Case study: an antibody Fv on the helical face of a cell wall hydrolase

The surface covered here is mostly one face of a helix, where leucines form a greasy stripe flanked by charged and polar side chains. Beside it lie a short stretch of a second helix, a loop carrying an arginine, and the edge of a strand. The target is a cell wall hydrolase from a Nitrospirales bacterium, and the binder is an antibody Fv with a VH and a VL chain. Every structure and every binding outcome below is computed; none has been measured.

Target sequence: MPLQMIHPKDSTHSDDTLAALTIYLEARGESFAGKLAVAAVIRNRMTHKYHSDGTVKGTVLRAKQFEPWMGRNPEEVKFDQTNRIMQESLLAWRLVQDGRKVVDGAVLFYNPQLVKTPRWAQVNRKVAKIGGHEFFNKHTI

Starting VH and VL sequences: VH: EVQLVESGGGLVQPGGSLRLSCAASEFTISKYAMSWVRQAPGKGLEWVSVIHFFGFTNYADSVKGRFTISRDNSKNTLYLQMNSLRAEDTGVYYCARSRYLAMDYWGQGTLVTVSS VL: DIQMTQSPSSLSASVGDRVTITCQASQDVVNFLNWYQQKPGKAPKLLIFDADKLHTGVPSRFSASGSGTDFTFTISSLQPEDIATYYCHQFATLLWTFGQGTRLEIK

Backbone model:
Amino acid sequence: MPLQMIHPKDSTHSDDTLAALTIYLEARGESFAGKLAVAAVIRNRMTHKYHSDGTVKGTVLRAKQFEPWMGRNPEEVKFDQTNRIMQESLLAWRLVQDGRKVVDGAVLFYNPQLVKTPRWAQVNRKVAKIGGHEFFNKHTI
Amino acid sequence: EVQLVESGGGLVQPGGSLRLSCAASEFTISKYAMSWVRQAPGKGLEWVSVIHFFGFTNYADSVKGRFTISRDNSKNTLYLQMNSLRAEDTGVYYCARSRYLAMDYWGQGTLVTVSS
Amino acid sequence: DIQMTQSPSSLSASVGDRVTITCQASQDVVNFLNWYQQKPGKAPKLLIFDADKLHTGVPSRFSASGSGTDFTFTISSLQPEDIATYYCHQFATLLWTFGQGTRLEIK
């Protein structure tokens, strides 16, 4: 049975849904800790205006920044809000919005088992590894 | 000071129902995750359920389908509706407030006894 | 489900002793682990959050460390008021679990 969602006029449905869907697609196989870490990267980018205009849409849909949206329209992605992993992703997003801290100030992440090491991972300091993902601050040696 | 006061415990037969209440003061429960944790006599702590500040709920597998966590924000009160009670549900039931997934304030508990 | 196993299940120690309790997770919980103290007849009390951070008002003789699957809780110099059962608690998944507890007594 689906959980009663946020009251429509108390939420920015497309923002929360878009953030949660991004976390879901980036970290569906990760523990809750991993989902929370990806959520924190999105929030950190918004806070610091790092490849971000301070909005969810201007952060996760920014060209070439989040792989799930490279060549894909989020309005065309079907999702089931009753799906447990989607619910976990939304919870992770809401906790970060409420101030939950994790992965220090990380603004970058990748899974080294799935993709070739990016150049920015070679020059920035890794601040955490959680599950299959490595997290980096924009901080050169 | 933050206070949590549980009530509604008592003796109930197997298969019966009981509703626990947790009245909160000095904070607004809708701004926190609220949990129930139980402890059988002489045993350890067992998490039962949580309602997150935006209304999502989670349940331990042992109670899923039988127990329902809810809240009444106008009364600043957390509830646990317990149906189809079993002997292994016997214990002290604590309500707890969570901030960032750490339970930083606990009530003193209410005893539930499920016995013929 | 992630199982949390504490060691030892009980122990006796003298005032002034260094006491160490361990908690082992069946899966990686990163640092998503808390420690609680429950004195006889009382509700639990948060001591340590996020594996190693001391909650406000908790005496400095309490400390903890660890990450991943192996965690340690330490009382540097045992005091009479530390008679309690101590629990670890993981929240790396949404099915929260406690360790079985470690009962600490004074010799």
């Amino acid at each position: 049975m689906p959980l009663q969602m946020i009251h429509p006029k108390d939420s920015t449905h497309s923002d929360d849904t878009l953030a949660a869907l991004t976390i879901y697609l980036e970290a569906r196989g990760e523990s809750f800790a991993g989902k929370l870490a990806v959520a924190a990267v999105i929030r950190n980018r918004m806070t610091h205006k790092y490849h971000s205009d301070g909005t969810v849409k201007g952060t996760v849909l920014r060209a070439k920044q989040f792989e799930p949206w490279m060549g894909r329209n989020p309005e065309e992605v079907k999702f089931d809000q009753t799906n447990r992993i989607m619910q976990e992703s939304l919870l992770a997003w809401r906790l970060v919005q409420d101030g939950r801290k994790v992965v220090d100030g990380a603004v970058l992440f990748y899974n080294p088992q799935l993709v070739k090491t990016p150049r920015w991972a070679q020059v920035n300091r890794k601040v955490a590894k959680i599950g299959g993902h490595e997290f980096f601050n924009k901080h050169t040696i | 000071e933050v206070q949590l006061v549980e009530s509604g415990g008592g003796l109930v037969q197997p298969g019966g129902s009981l509703r626990l209440s947790c009245a909160a003061s000095e904070f607004t429960i809708s701004k926190y995750a609220m949990s129930w944790v139980r402890q059988a006599p002489g045993k350890g702590l067992e998490w039962v359920s949580v309602i997150h500040f935006f209304g999502f709920t989670n349940y331990a597998d042992s109670v899923k389908g039988r127990f329902t966590i809810s809240r009444d924000n106008s009364k600043n009160t957390l509830y646990l509706q317990m149906n189809s009670l079993r002997a292994e549900d016997t214990g002290v039931y604590y309500c707890a407030r969570s901030r960032y997934l750490a339970m930083d304030y606990w009530g003193q508990g209410t005893l539930v006894t499920v016995s013929s | 489900d992630i199982q949390m196993t504490q060691s030892p299940s009980s122990l006796s120690a003298s005032v002034g002793d260094r006491v160490t309790i361990t908690c082992q997770a069946s899966q990686d919980v990163v640092n998503f682990l808390n420690w609680y103290q429950q004195k006889p007849g009382k509700a639990p009390k948060l001591l340590i959050f996020d594996a190693d951070k001391l909650h406000t008002g908790v005496p400095s003789r309490f400390s903890a460390s660890g990450s991943g699957t192996d965690f340690t809780f330490t009382i540097s110099s045992l005091q009479p008021e530390d008679i309690a059962t101590y629990y670890c608690h993981q929240f790396a998944t949404l099915l929260w679990t406690f360790g079985q507890g470690t009962r600490l007594e004074i010799k």

Residues are numbered sequentially along each chain, not by an antibody scheme. In the starting model, VH lies along the leucine stripe: H52 and F54 meet target L91, F53 and F54 meet R94, F56 meets L90, and L101 meets L95. VH Y100 hydrogen-bonds to the backbone of target D98. VL covers the other side, with F32 against target A33, L36 and V102, V30 against I130, and L94 against F32 and E88. VL D50 forms a salt bridge with target R100, which F91 also touches, while the backbone of A92 pairs with that of F32 and A33.

Each mutant below is built from the best design so far and compared with it. A change is carried forward only if the mutant ranks higher.

1. The first mutant carries one change in the third VH loop, A102Y. It is far more likely to bind, by the model, and becomes the best design so far. Alanine 102 has no lasting contact with the target, and the new tyrosine only grazes target R100. An aromatic ring can sit well beside an arginine, which may help, but so light a touch does not account for so large a gain.

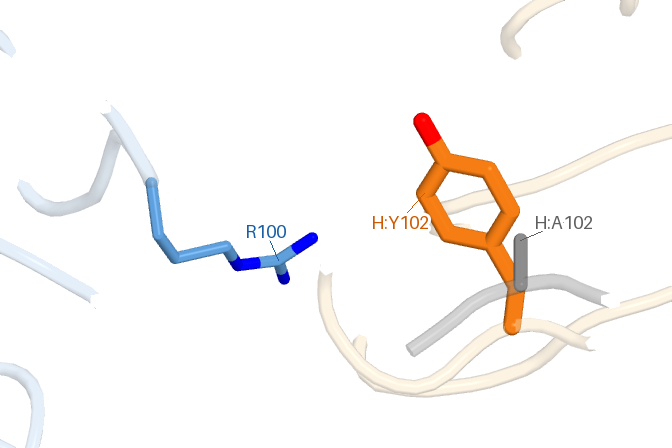
Close-up of VH A102Y with target R100; the old side chain is gray, the new one orange and the target's residues blue. These views use one predicted model apiece and draw its polar contacts as dashes; the description keeps to bonds found in a majority of the models.

2. Next comes G55N, in the second VH loop. Predicted binding is stronger, and the change is kept. Neither glycine nor asparagine at 55 holds a lasting contact with the target, so any benefit is indirect. The one contact gained is at a neighbor, VH F53, which now also reaches target L95. Asparagine is less flexible than glycine and may steady the loop, though the contacts cannot show this.

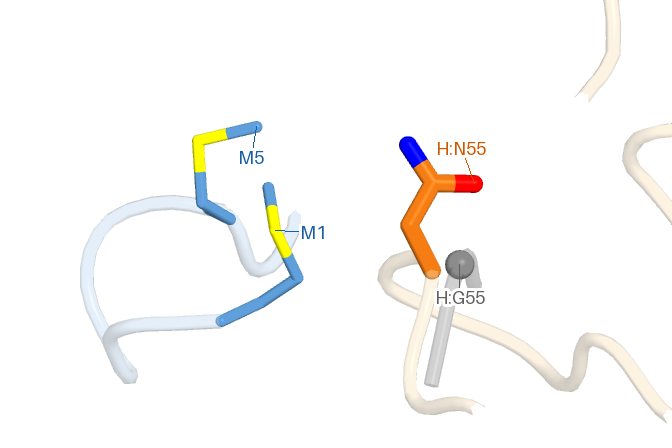
Close-up of VH G55N with target M1 and M5.

3. This mutant makes two changes in VL, D50E and F91Q. It ranks far lower, and the best design so far stands. Glutamate 50 keeps the salt bridge to target R100 and also lies against it, so the charge pairing survives. At 91, the phenylalanine that rested on R100 gives way to a glutamine that only brushes target F32. Lost aromatic contact may contribute, but the two changes came together and neither can be blamed alone.

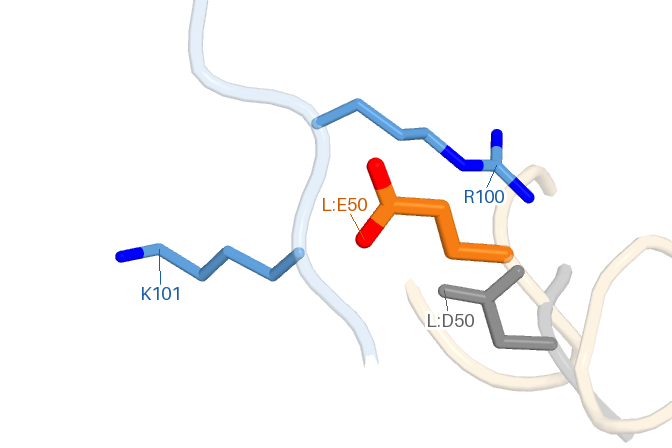
Close-up of VL D50E with target R100 and K101.

4. One change is made in the second VH loop, F56S. The mutant is far less likely to bind, by the model, and is set aside. In the best design so far, F56 spreads across target R84, Q87, E88 and L91. Serine keeps only a hydrogen bond to Q87, and nearby F53 and F54 lose their contacts with L95 and L90. The likely reason is that a small polar side chain cannot replace the broad contact of the ring.

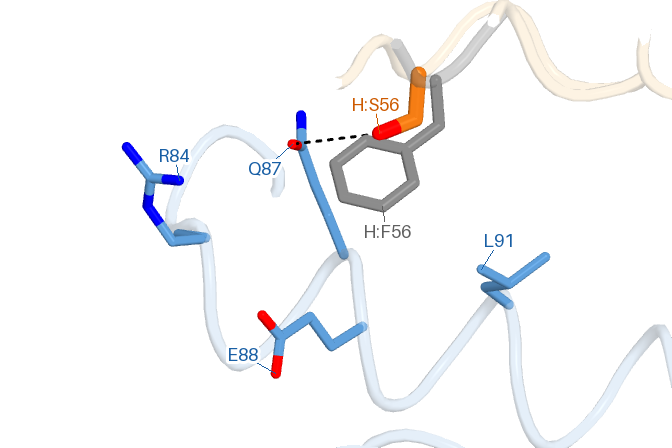
Close-up of VH F56S with target R84, Q87, E88 and L91.

5. The change here is F53M, also in the second VH loop. Predicted binding is essentially unchanged, so the mutant does not displace the best design so far. Phenylalanine 53 touches target L91, R94 and L95; methionine gives up L91 but keeps the other two. Both side chains are large and nonpolar, which probably explains why the exchange costs so little.

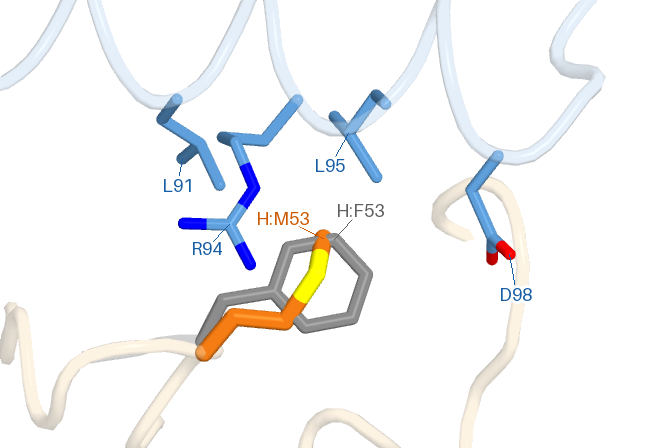
Close-up of VH F53M with target L91, R94, L95 and D98.

6. Two changes come together, M103L in VH and A92F in VL. This mutant ranks higher and becomes the best design so far. VH position 103 has no lasting contact with the target before or after. VL F92 keeps the backbone pairing with target A33 and adds side-chain contact with S31, A33 and I130. VL F32 gains I130 but loses L36, and VL F91 lets go of R100. The new aromatic contact is a plausible source of the gain, but the pair was not tested apart.

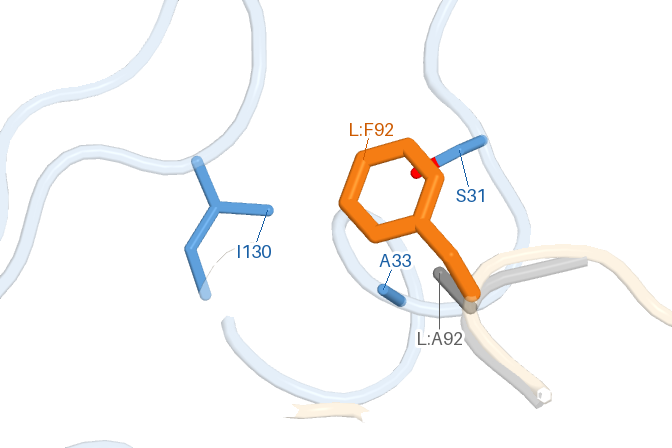
Close-up of VL A92F with target S31, A33 and I130.

7. In the third VH loop, Y100H is tried. The mutant ranks about level with the best design so far, which is retained. Tyrosine 100 hydrogen-bonds to the backbone of target D98 and lies against D98, G99 and R100. Histidine keeps that hydrogen bond, adds one to the D98 side chain, and its own backbone bonds to R100. Both residues are aromatic and can hydrogen-bond, which likely lets one stand in for the other.

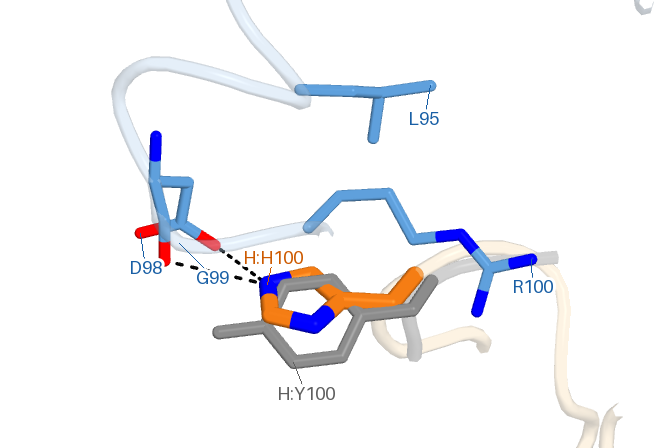
Close-up of VH Y100H with target L95, D98, G99 and R100.

8. A small enlargement in the first VL loop, V30I, is the only change. Predicted binding is weaker, and valine stays. Both side chains rest on target I130, and VL F91 even regains contact with R100, so the contact list does not explain the loss. Isoleucine is slightly bulkier than valine, and the space may be too tight for it, but that remains a guess.

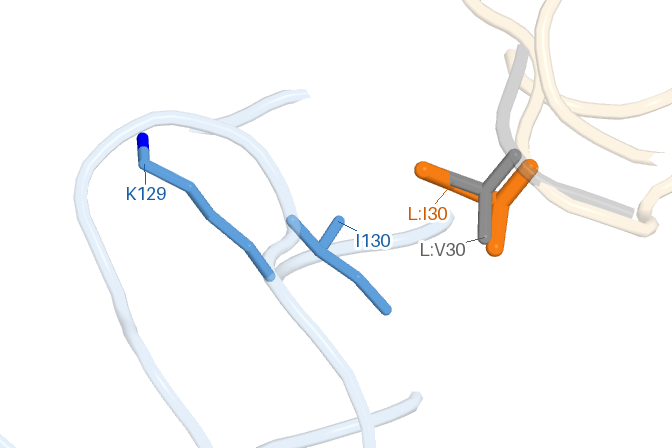
Close-up of VL V30I with target K129 and I130.

9. Two changes are made in the third VL loop, F91Y and L94F. The mutant ranks far lower and is not carried forward. Tyrosine 91 gains a hydrogen bond to target R100, where phenylalanine only skimmed it, and F94 touches the same F32, E88 and L91 as leucine did. VH F54 trades Q87 for R94. On paper little is lost, so the contacts leave the large drop unexplained, and it cannot be assigned to either change.

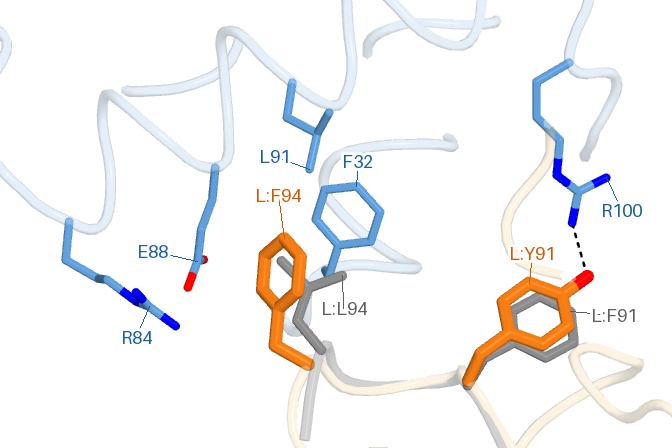
Close-up of VL F91Y and L94F with target F32, R84, E88, L91 and R100.

10. This mutant combines F56Y in VH with F92D in VL. It is far less likely to bind, by the model, and the best design so far holds. Tyrosine 56 keeps only target Q87 from the four residues that phenylalanine met, and the backbone hydrogen bond from VH T57 to R84 disappears. VL D92 hydrogen-bonds to S31 and to the backbone of F32 and A33, but gives up the nonpolar contact with I130. Lost hydrophobic contact at both sites may matter, though their shares are unknown.

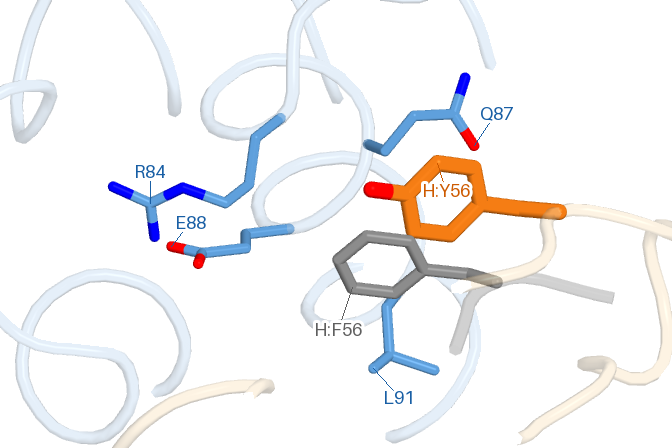
Close-up of VH F56Y with target R84, Q87, E88 and L91.

11. Again one change falls in each chain: F54T in VH and D50G in VL. Predicted binding is much weaker, and neither is kept. Threonine 54 holds on to target L91 but loses Q87 and L90. Glycine 50 has no side chain to offer, so the salt bridge with R100 is gone. Losing nonpolar surface and a charge pairing would each be expected to hurt, but the mutant cannot say which weighs more.

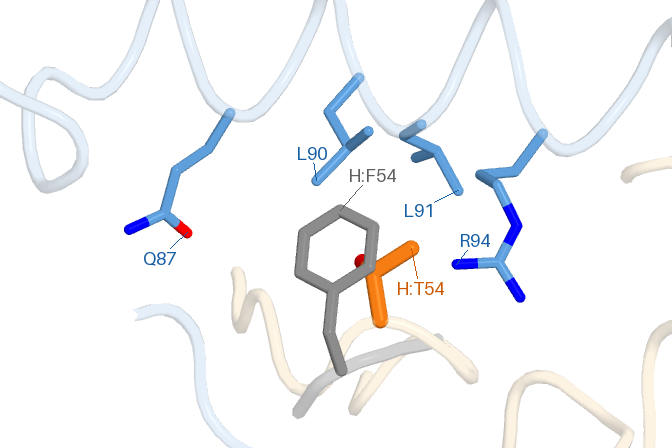
Close-up of VH F54T with target Q87, L90, L91 and R94.

12. A single change, F32V, is made in the first VL loop. The mutant ranks far lower, and phenylalanine remains. F32 lies against target A33, V102 and I130, while valine at the same place has no lasting contact with the target at all. Valine is nonpolar too, so the fault is probably its size: it seems too short to fill the space that the ring occupies.

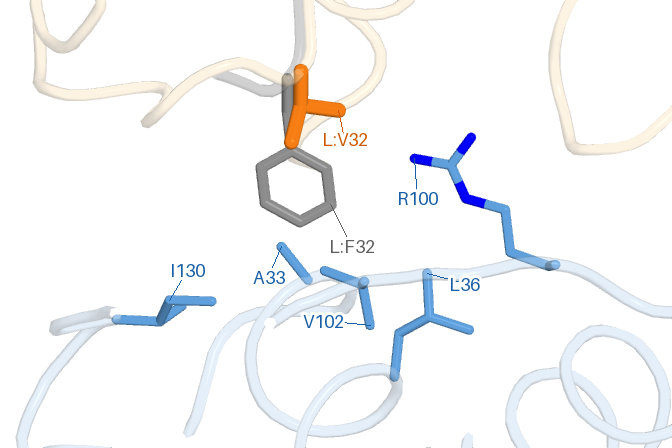
Close-up of VL F32V with target A33, L36, R100, V102 and I130.

13. L94H, in the third VL loop, is tested alone. The mutant is less likely to bind, by the model, and leucine is retained. L94 is nestled against target F32, E88 and L91; histidine only skims the first two and loses L91. VH N58 picks up a hydrogen bond to R84, evidently without making up the difference. The more polar histidine is probably a poorer partner for this largely nonpolar patch.

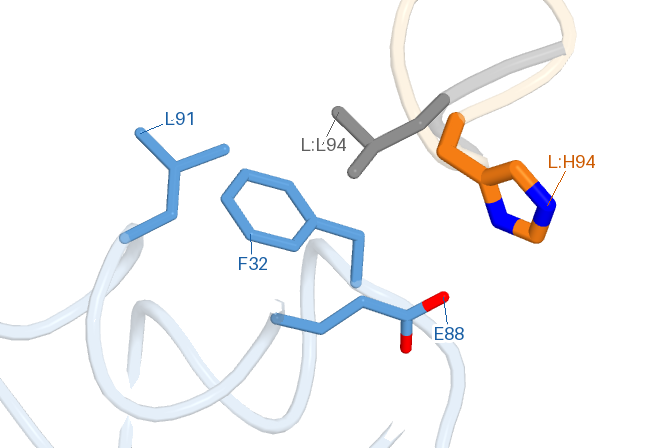
Close-up of VL L94H with target F32, E88 and L91.

14. VH position 56 changes once more, this time by F56R. Predicted binding is weaker, though the drop is smaller than with serine, and phenylalanine stays. Arginine is long, yet it keeps only target Q87 and loses R84, E88 and L91. The T57 backbone hydrogen bond to R84 is lost as well, and VH F54 no longer meets Q87. Length alone apparently does not replace a nonpolar ring here.

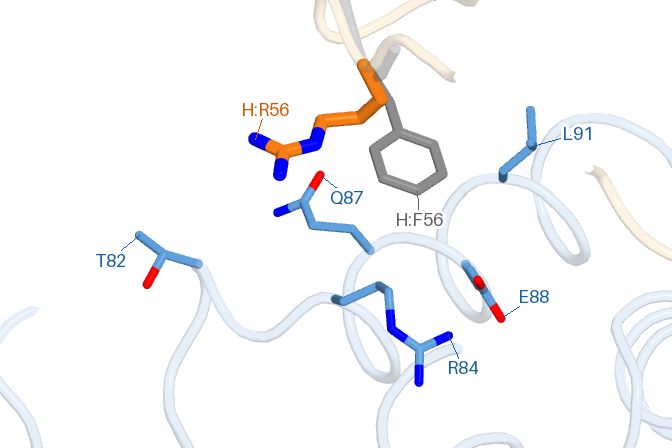
Close-up of VH F56R with target T82, R84, Q87, E88 and L91.

15. The change is H52M, at the start of the second VH loop. The mutant ranks about the same as the best design so far, which is kept. Histidine and methionine both rest on target L91. Around them, VH F54 exchanges Q87 for R94, VH N58 gains a hydrogen bond to R84, and VL L94 loses L91. With the main contact intact and small gains and losses nearby, a level result is unsurprising.

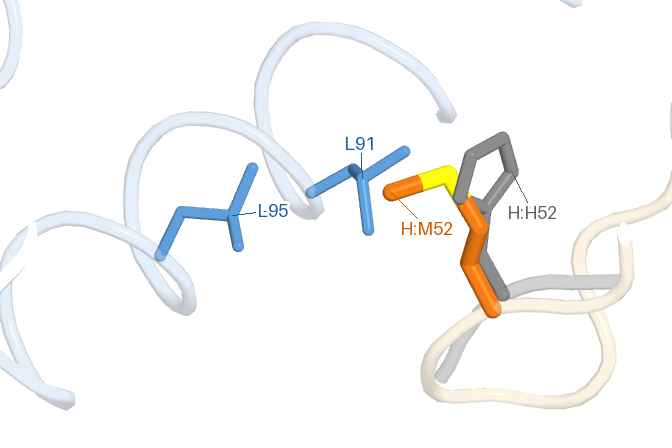
Close-up of VH H52M with target L91 and L95.

The best design overall is therefore the sixth mutant, which differs from the start by G55N, A102Y and M103L in VH and A92F in VL. It is far more likely to bind than the starting design, by the model.

Final VH and VL sequences: VH: EVQLVESGGGLVQPGGSLRLSCAASEFTISKYAMSWVRQAPGKGLEWVSVIHFFNFTNYADSVKGRFTISRDNSKNTLYLQMNSLRAEDTGVYYCARSRYLYLDYWGQGTLVTVSS VL: DIQMTQSPSSLSASVGDRVTITCQASQDVVNFLNWYQQKPGKAPKLLIFDADKLHTGVPSRFSASGSGTDFTFTISSLQPEDIATYYCHQFFTLLWTFGQGTRLEIK

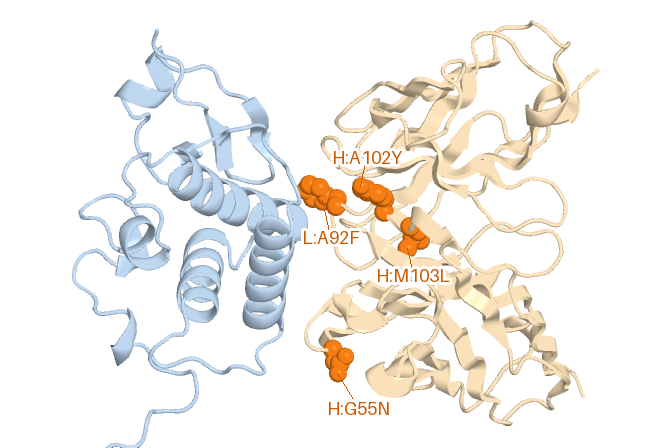
The whole final complex, with the target pale blue, the binder pale orange and the side chains that differ from the start shown as orange spheres.

What this target wants from a binder, as far as the predictions go, is nonpolar bulk along the leucine stripe and polar or charged partners at its end. VH F56 is the clearest case: it spans target R84, Q87, E88 and L91, and serine and arginine each rank lower alone. Tyrosine also fares badly there, but only alongside another change. VH 53 accepts phenylalanine or methionine, and VH 52 histidine or methionine, so these sites seem to need contact with the stripe more than one exact side chain. Phenylalanine is the safer choice at VH 54, although threonine was tried only together with the loss of D50.

On the VL side, F32 needs its full aromatic size against A33, V102 and I130. Leucine suits position 94, where histidine ranks lower, and valine is favored over isoleucine at 30. Phenylalanine at 92 adds contact with S31, A33 and I130, but its benefit was seen only together with M103L, and the harm of aspartate there only together with F56Y.

Around target D98 and R100, VH 100 favors an aromatic side chain that can hydrogen-bond, either tyrosine or histidine. An acid at VL 50 pairs with R100, and aspartate is the form to keep, although its replacements were never tested alone. The same caution applies to VL F91. VH Y102 and N55 are favored despite having little or no direct contact, a reminder that a contact list does not capture everything. Above all, the predictions advise against trimming the large nonpolar side chains or swapping them for polar ones, even when a new hydrogen bond appears in exchange.